Designing a Nanobody Against the Bacterial UPF0102 Protein DFR74_101721

A surface that mixes hydrophobic and charged side chains poses a chemical problem: a binder must cover the greasy groups without stripping water from polar ones that it cannot pair. The site on the bacterial UPF0102 protein DFR74_101721 was such a surface, spanning a helix, a loop and a strand. All binding effects described here were estimated from computed structures, and none has been tested by experiment.

Target sequence: MGDARRVADKQALGAYGEELAARYLVAAGMEIVARNWRCRYGELDLIARTSDTTAFVEVKTRTGFGFGTPAEAVTFAKQQRIRRLALLWLAEQDGPWRRIRFDVVSVLIIRGRQPEVRHLEAVF

Starting nanobody sequence: QLQLVESGGGLVQAGGSLRLSCTASGSTARMGWFRQGPGKEREFVAYITLSGSRTYYADSVKGRFTISRDNAKNTLYLQMNSLKSEDTAVYYCAAHLLYDLTTEVWGKGTRVTVSS

Predicted structure:
């Protein structure tokens, strides 16, 4: 059982959630091509791909009950920022033509329980 | 609904040149060319990014084909030089929508026949 203070640290919790999300995506057969990709307009959490698809993945880490609540939703404003950041990332890339997808990975971390990871494909 | 309309196909002698055009009815991001030869599956030819700063070519066409775009005219081009009989195919224009990158749009194609 981990230290409750360490689990409550928001910054460490977010980093742990992203690590769990990345591991989950790799186990699902995807390659992680970028983590926390940053430019002057913002940041993309994870960029993953298969042979025919590039997925821009937003990671939502939570410590409360209620999977599928509004807290998991990506606001319209955030969706628009992610789309614009994706366009900027794609402008820098070489390689085969791939489909584009926007995913959410929800990570629920509750003291005394195993983390629960849910991958929602093509959310927006 | 965004449409892609190809033109410029035709009959050309081996070693010759041909320029294909593709006009989009709306805003696109990445655009590219694909082709399908007789009895073959559709294959990638080339793509170009929105700004035109990056291009990518299939090995079979490198050095012979040049992709370009004119965003003011919403038009994509493929300059095909040193054509070979194996370049005979229906050529298709493809694009990602600028405001919905998850959507791919395809044209109906233009036929290129390279005679020996």
């Amino acid at each position: 059982m981990g230290d409750a203070r360490r689990v409550a640290d928001k910054q460490a919790l977010g980093a742990y959630g992203e690590e769990l999300a990345a591991r989950y995506l790799v186990a699902a057969g995807m390659e992680i091509v970028a983590r926390n990709w940053r430019c002057r307009y913002g940041e993309l959490d994870l960029i993953a791909r298969t042979s025919d698809t590039t997925a821009f993945v937003e990671v939502k880490t939570r410590t409360g009950f209620g999977f599928g609540t509004p807290a998991e939703a990506v606001t319209f404003a955030k969706q628009q920022r992610i789309r614009r950041l994706a366009l900027l990332w794609l402008a820098e890339q070489d390689g085969p033509w791939r489909r584009i997808r926007f995913d959410v990975v929800s990570v629920l971390i509750i003291r005394g329980r195993q983390p629960e990871v849910r991958h929602l494909e093509a959310v927006f | 609904q965004l449409q892609l309309v190809e033109s410029g196909g035709g009959l050309v002698q081996a070693g010759g040149s041909l320029r294909l055009s593709c006009t989009a009815s709306g805003s696109t991001a990445r655009m590219g060319w694909f082709r399908q030869g007789p009895g073959k599956e559709r294959e990638f030819v080339a793509y170009i990014t929105l700004s035109g700063s990056r291009t990518y070519y299939a090995d079979s066409v490198k050095g012979r084909f040049t992709i370009s775009r004119d965003n003011a005219k919403n038009t994509l081009y493929l300059q095909m030089n040193s054509l070979k009989s194996e370049d005979t195919a229906v050529y298709y224009c493809a694009a990602h929508l600028l405001y919905d990158l998850t959507t791919e749009v395809w044209g109906k194609g233009t036929r290129v026949t390279v005679s020996s």

Residues are numbered sequentially along each chain, not by an antibody convention. Every substitution was made in the binder, and each mutant was compared with the template, meaning the best design up to that point.

1. The first mutant carried p.Gly32Asp + p.Tyr56Phe. Binder Gly32 had grazed target Trp97, while binder Tyr56 had rested on target Gly95 and Pro96. The mutant ranked far worse and was discarded. It could not be placed reliably on the target. Introducing a carboxylate beside the tryptophan may have been costly, but that effect could not be separated from the loss of the tyrosine hydroxyl.

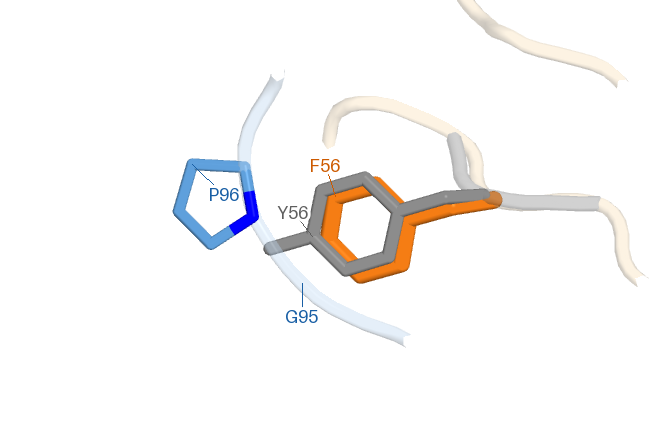
Substitution p.Tyr56Phe is laid onto the template's pose near target Gly95 and Pro96, with the old side chain gray, the new one orange and target residues blue. These views use one predicted model apiece and draw its polar contacts as dashes; a bond that most other predictions lack is treated as absent in the text.

2. The substitution p.Thr102Ala trimmed a side chain that had lain against target Ile100 and Phe102. It was predicted to strengthen binding, and this mutant became the template. The alanine kept the contact with target Phe102, and binder Arg54 gained a hydrogen bond to the backbone of target Ala91. A lone methyl group probably fitted against the strand more easily than the branched, polar threonine.

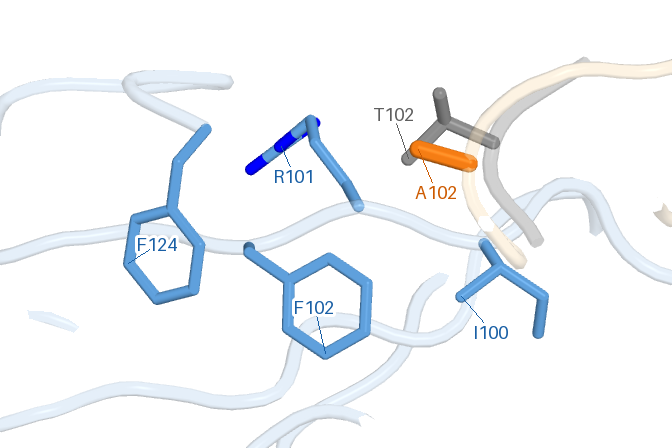
Substitution p.Thr102Ala is shown with target Ile100, Arg101, Phe102 and Phe124.

3. In p.Ala102Arg, the alanine touching target Phe102 gave way to a long, positively charged side chain. Predicted binding was much weaker, so alanine stayed. No dependable binding geometry emerged. Arginine was probably too bulky and too polar for this hydrophobic spot.

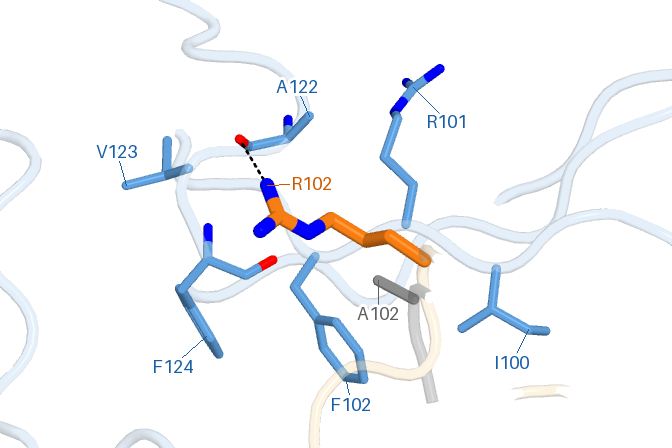
Substitution p.Ala102Arg is shown with target Ile100 to Phe102 and Ala122 to Phe124.

4. The substitution p.Arg54Ser replaced an arginine that had engaged the target through a hydrogen bond to the Ala91 backbone, packing against Glu92 and a salt bridge with Asp94. The mutant ranked lower and was not kept. Serine only brushed target Ala91 and Asp94, presumably lacking the reach and charge that suited this acidic end of the helix.

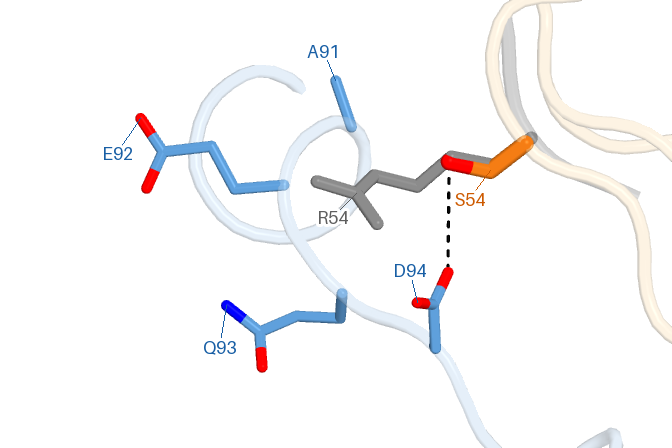
Substitution p.Arg54Ser is shown with target Ala91, Glu92, Gln93 and Asp94.

5. With p.Ala95Ile, a residue in marginal contact with target Trp97 was enlarged. The change was predicted to weaken binding greatly, and the template stood. Isoleucine made no better contact with the tryptophan, and binder Arg30 lost its hydrogen bond to the backbone of target Leu90. The added bulk may have disturbed the base of the nanobody's third binding loop.

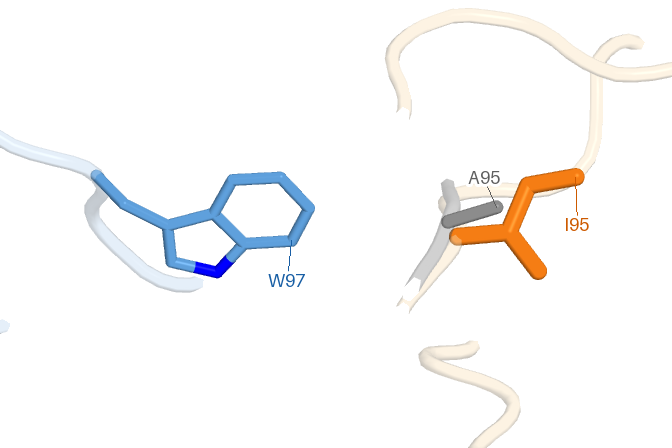
Substitution p.Ala95Ile is shown with target Trp97.

6. The substitution p.His96Phe exchanged the ring that had sat against target Trp97 and Ile100. This mutant ranked far lower, and histidine was retained. Phenylalanine preserved both contacts, while binder Asp100 gained a backbone hydrogen bond to target Arg83 and binder Glu104 a salt bridge with target Arg99. The bond from binder Arg30 to target Leu90 was lost. These changes did not readily explain so large a decline, although the polar nitrogens of histidine may have mattered.

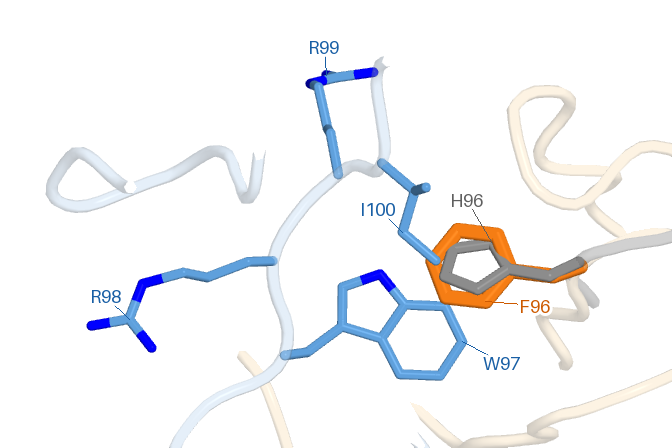
Substitution p.His96Phe is shown with target Trp97, Arg98, Arg99 and Ile100.

7. In p.Glu104Asp, one methylene was removed from a glutamate that had both hydrogen-bonded to target Trp97 and packed against it. Predicted binding was far weaker, and the substitution was dropped. Aspartate scarcely reached target Trp97 and Arg99, although binder His96 gained a hydrogen bond to the backbone of target Arg98. Since the charge was unchanged, side-chain length was the likely cause.

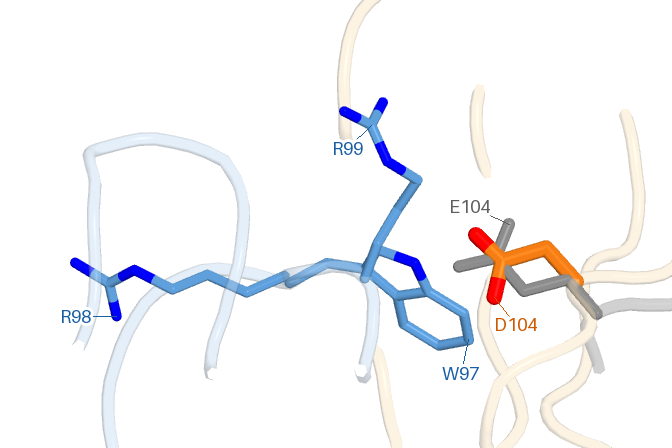
Substitution p.Glu104Asp is shown with target Trp97, Arg98 and Arg99.

8. The mutant p.Ala95Leu + p.Ala102Leu enlarged two alanines, the first at the fringe of target Trp97 and the second against target Phe102. It ranked much worse, leaving the template unchanged. Its position on the target was uncertain. Neither leucine could be blamed alone, but crowding would agree with the earlier results at both positions.

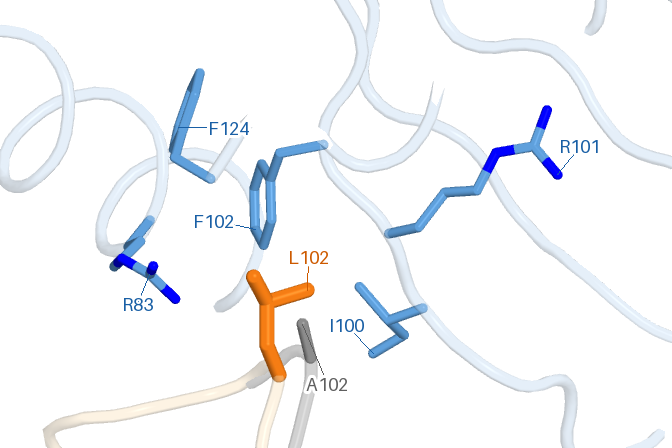
Substitution p.Ala102Leu is shown with target Arg83, Ile100, Arg101, Phe102 and Phe124.

9. The pair p.Asp100Asn + p.Leu101Ile altered adjacent residues. The aspartate had formed a salt bridge with target Arg83, and the leucine had nestled among target Ala86, Leu87, Ile100 and Phe102. The mutant ranked higher, and both substitutions entered the template. Asparagine made only glancing contact with the arginine, whereas isoleucine kept the same hydrophobic partners. The salt bridge thus appeared dispensable. A neutral amide may have been easier to remove from water, or isoleucine may have fitted better, but neither change was tried alone.

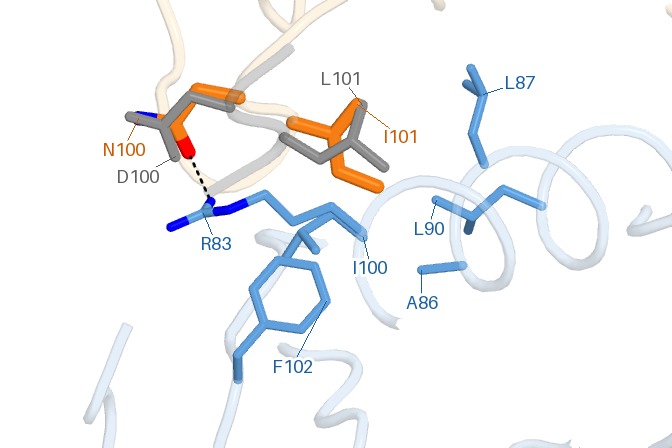
Substitutions p.Asp100Asn + p.Leu101Ile are shown with target Arg83, Ala86, Leu87, Leu90, Ile100 and Phe102.

10. Next, p.Ile101Val + p.Glu104Trp shortened the isoleucine in that hydrophobic cluster and replaced the glutamate bonded to target Trp97. The pair was predicted to weaken binding sharply and was rejected. No trustworthy arrangement of the complex was found. Losing the glutamate's hydrogen bond was a plausible cause, as in mutant 7, though valine may also have left the cluster underfilled.

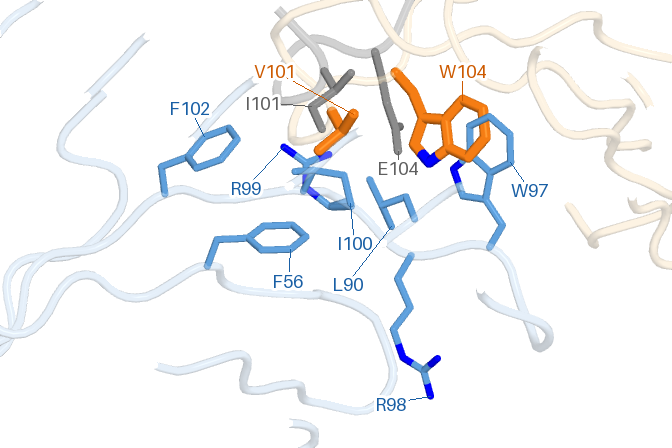
Substitutions p.Ile101Val + p.Glu104Trp are laid onto the template's pose near target residues including Leu90, Trp97, Ile100 and Phe102.

11. The substitution p.Arg30Lys kept the positive charge of a residue that had hydrogen-bonded to the backbone of target Leu90. Predicted binding was essentially unchanged, as was the template. Lysine leaned on target Trp97 and bonded to the backbone of target Arg98, while binder His96 lost its packing with target Ile100. Gains and losses apparently cancelled.

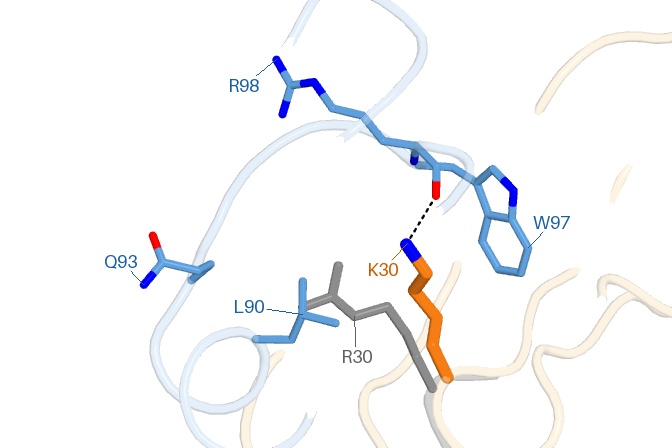
Substitution p.Arg30Lys is shown with target Leu90, Gln93, Trp97 and Arg98.

12. In p.Arg30Gln, the same arginine, bonded to the target Leu90 backbone, became a shorter, neutral amide. This mutant ranked better and was adopted as the template. Glutamine packed against target Leu90, binder Phe44 reached target Pro96, and binder Tyr47 and Tyr56 met target Asp94. Hydrogen bonds from binder Tyr47 and Arg54 to the backbones of target Gly95 and Ala91, respectively, disappeared. The smaller residue may have let the target loop settle onto the nanobody's aromatic face, with broader packing outweighing the lost bonds.

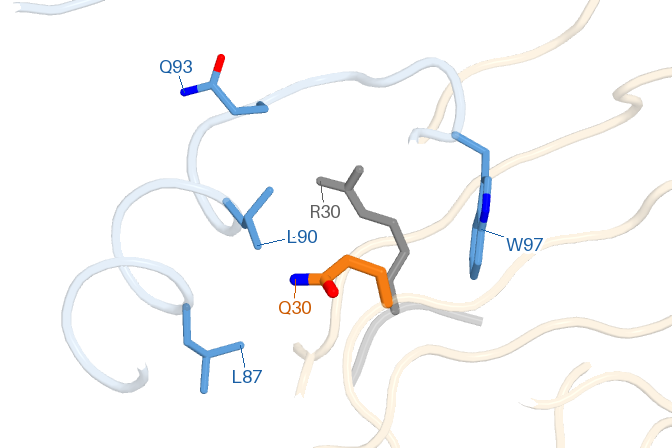
Substitution p.Arg30Gln is shown with target Leu87, Leu90, Gln93 and Trp97.

13. The substitution p.Leu98Tyr put an aromatic ring where leucine had contacted target Leu87. The mutant ranked about level with the template and was not carried forward. Tyrosine kept that contact, binder Asn100 gained a hydrogen bond to target Arg83, and binder Ile101 gained packing with target Leu90. These additions brought no clear benefit, and either side chain seemed adequate against the helix.

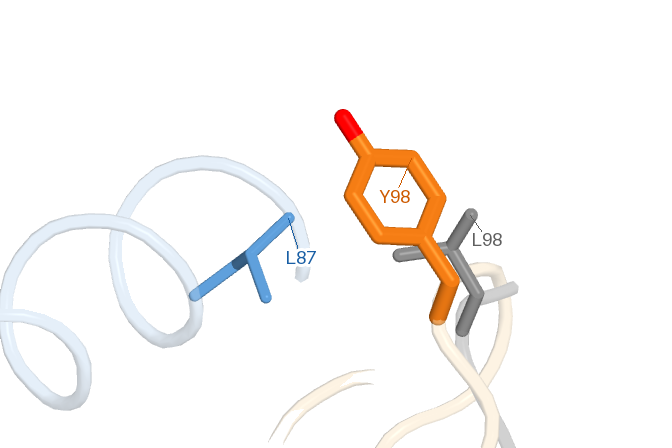
Substitution p.Leu98Tyr is shown with target Leu87.

14. The substitution p.Glu104Asp recurred in the updated template, where the glutamate had hydrogen-bonded to target Trp97 and lain against both it and target Arg99. The mutant ranked far lower, so glutamate remained. Aspartate hardly met either residue, although binder Asn100 gained a hydrogen bond to target Arg83. The same result in two backgrounds supported the inference that reach mattered here.

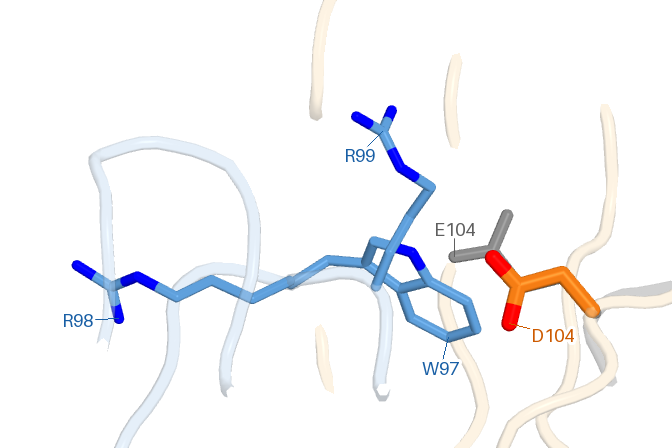
Substitution p.Glu104Asp is shown beside target Trp97, Arg98 and Arg99.

15. With p.Ser53Lys, a positive charge replaced a serine that had only skimmed target Ala91. Predicted binding stayed about the same, and the template was kept. Lysine found no consistent partner on the target and probably extended into solvent.

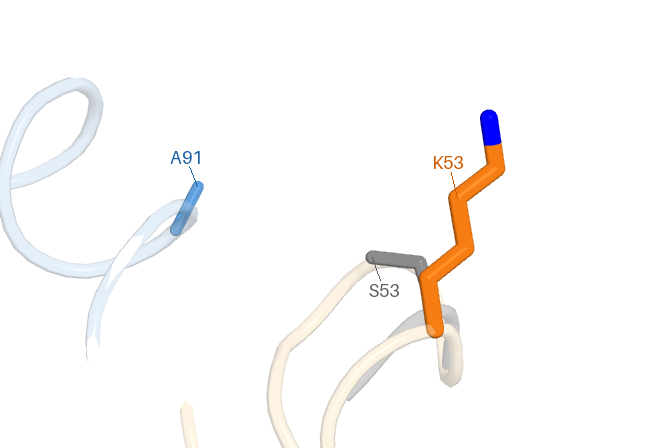
Substitution p.Ser53Lys is shown with target Ala91.

16. The substitution p.Arg54Thr removed an arginine that had run along target Glu92, Gln93 and Asp94, hydrogen-bonding to the backbone of the first and forming a salt bridge with the last. It was predicted to weaken binding greatly and was discarded. Threonine retained only packing against target Asp94. Binder Tyr47 regained its bond to the target Gly95 backbone, but the packing that binder Gln30, Phe44 and Tyr47 had acquired in mutant 12 was lost. The arginine therefore seemed to help position the whole target loop.

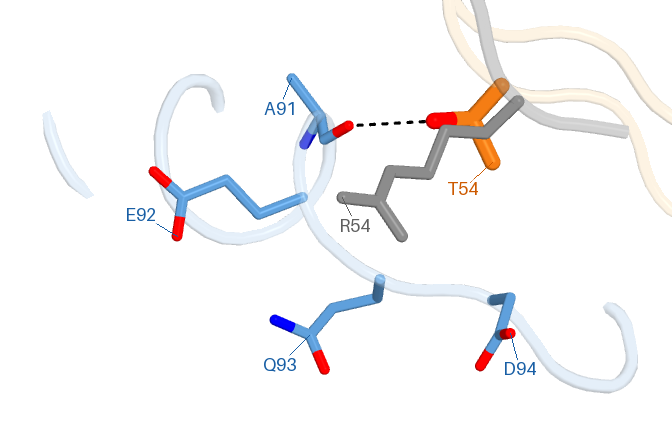
Substitution p.Arg54Thr is shown with target Ala91, Glu92, Gln93 and Asp94.

The best design overall was mutant 12, which carried p.Arg30Gln + p.Asp100Asn + p.Leu101Ile + p.Thr102Ala. It ranked far higher than the starting nanobody, and its interface was modelled with confidence.

Final nanobody sequence: QLQLVESGGGLVQAGGSLRLSCTASGSTAQMGWFRQGPGKEREFVAYITLSGSRTYYADSVKGRFTISRDNAKNTLYLQMNSLKSEDTAVYYCAAHLLYNIATEVWGKGTRVTVSS

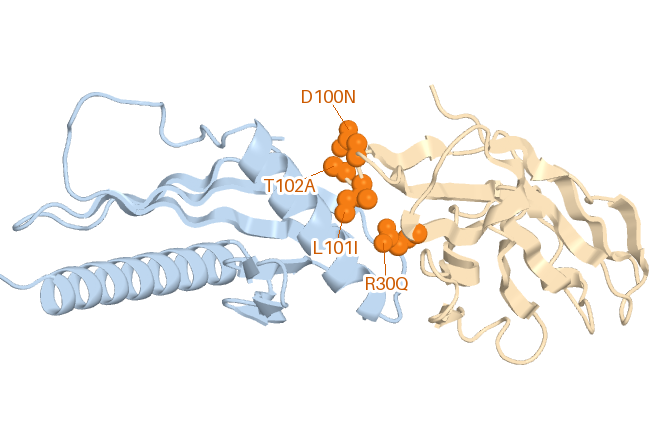
The final complex is shown with the target pale blue, the binder pale orange and the side chains that differ from the start as orange spheres.

Taken together, the predictions favored a binder that enclosed target Trp97 and its loop. Binder Phe34, Phe44, Tyr47, Ala94 and His96 surrounded the tryptophan, with binder Tyr56 covering the preceding loop residues. Two long, charged binder residues completed this grip: Glu104, which could reach the tryptophan to form a hydrogen bond, and Arg54, which paired with target Asp94. Where the target's helix met its strand, the favored binder offered an aliphatic Ile101, adopted together with neutral Asn100, and a small Ala102 against target Phe102. Glutamine was preferred at binder position 30, beside target Leu90, while binder positions 53 and 98 each tolerated the one alternative tried. The predictions argued against shortening binder residues 54 or 104, placing bulky side chains at 95 or 102, exchanging His96 for phenylalanine, or combining Asp32 with Phe56.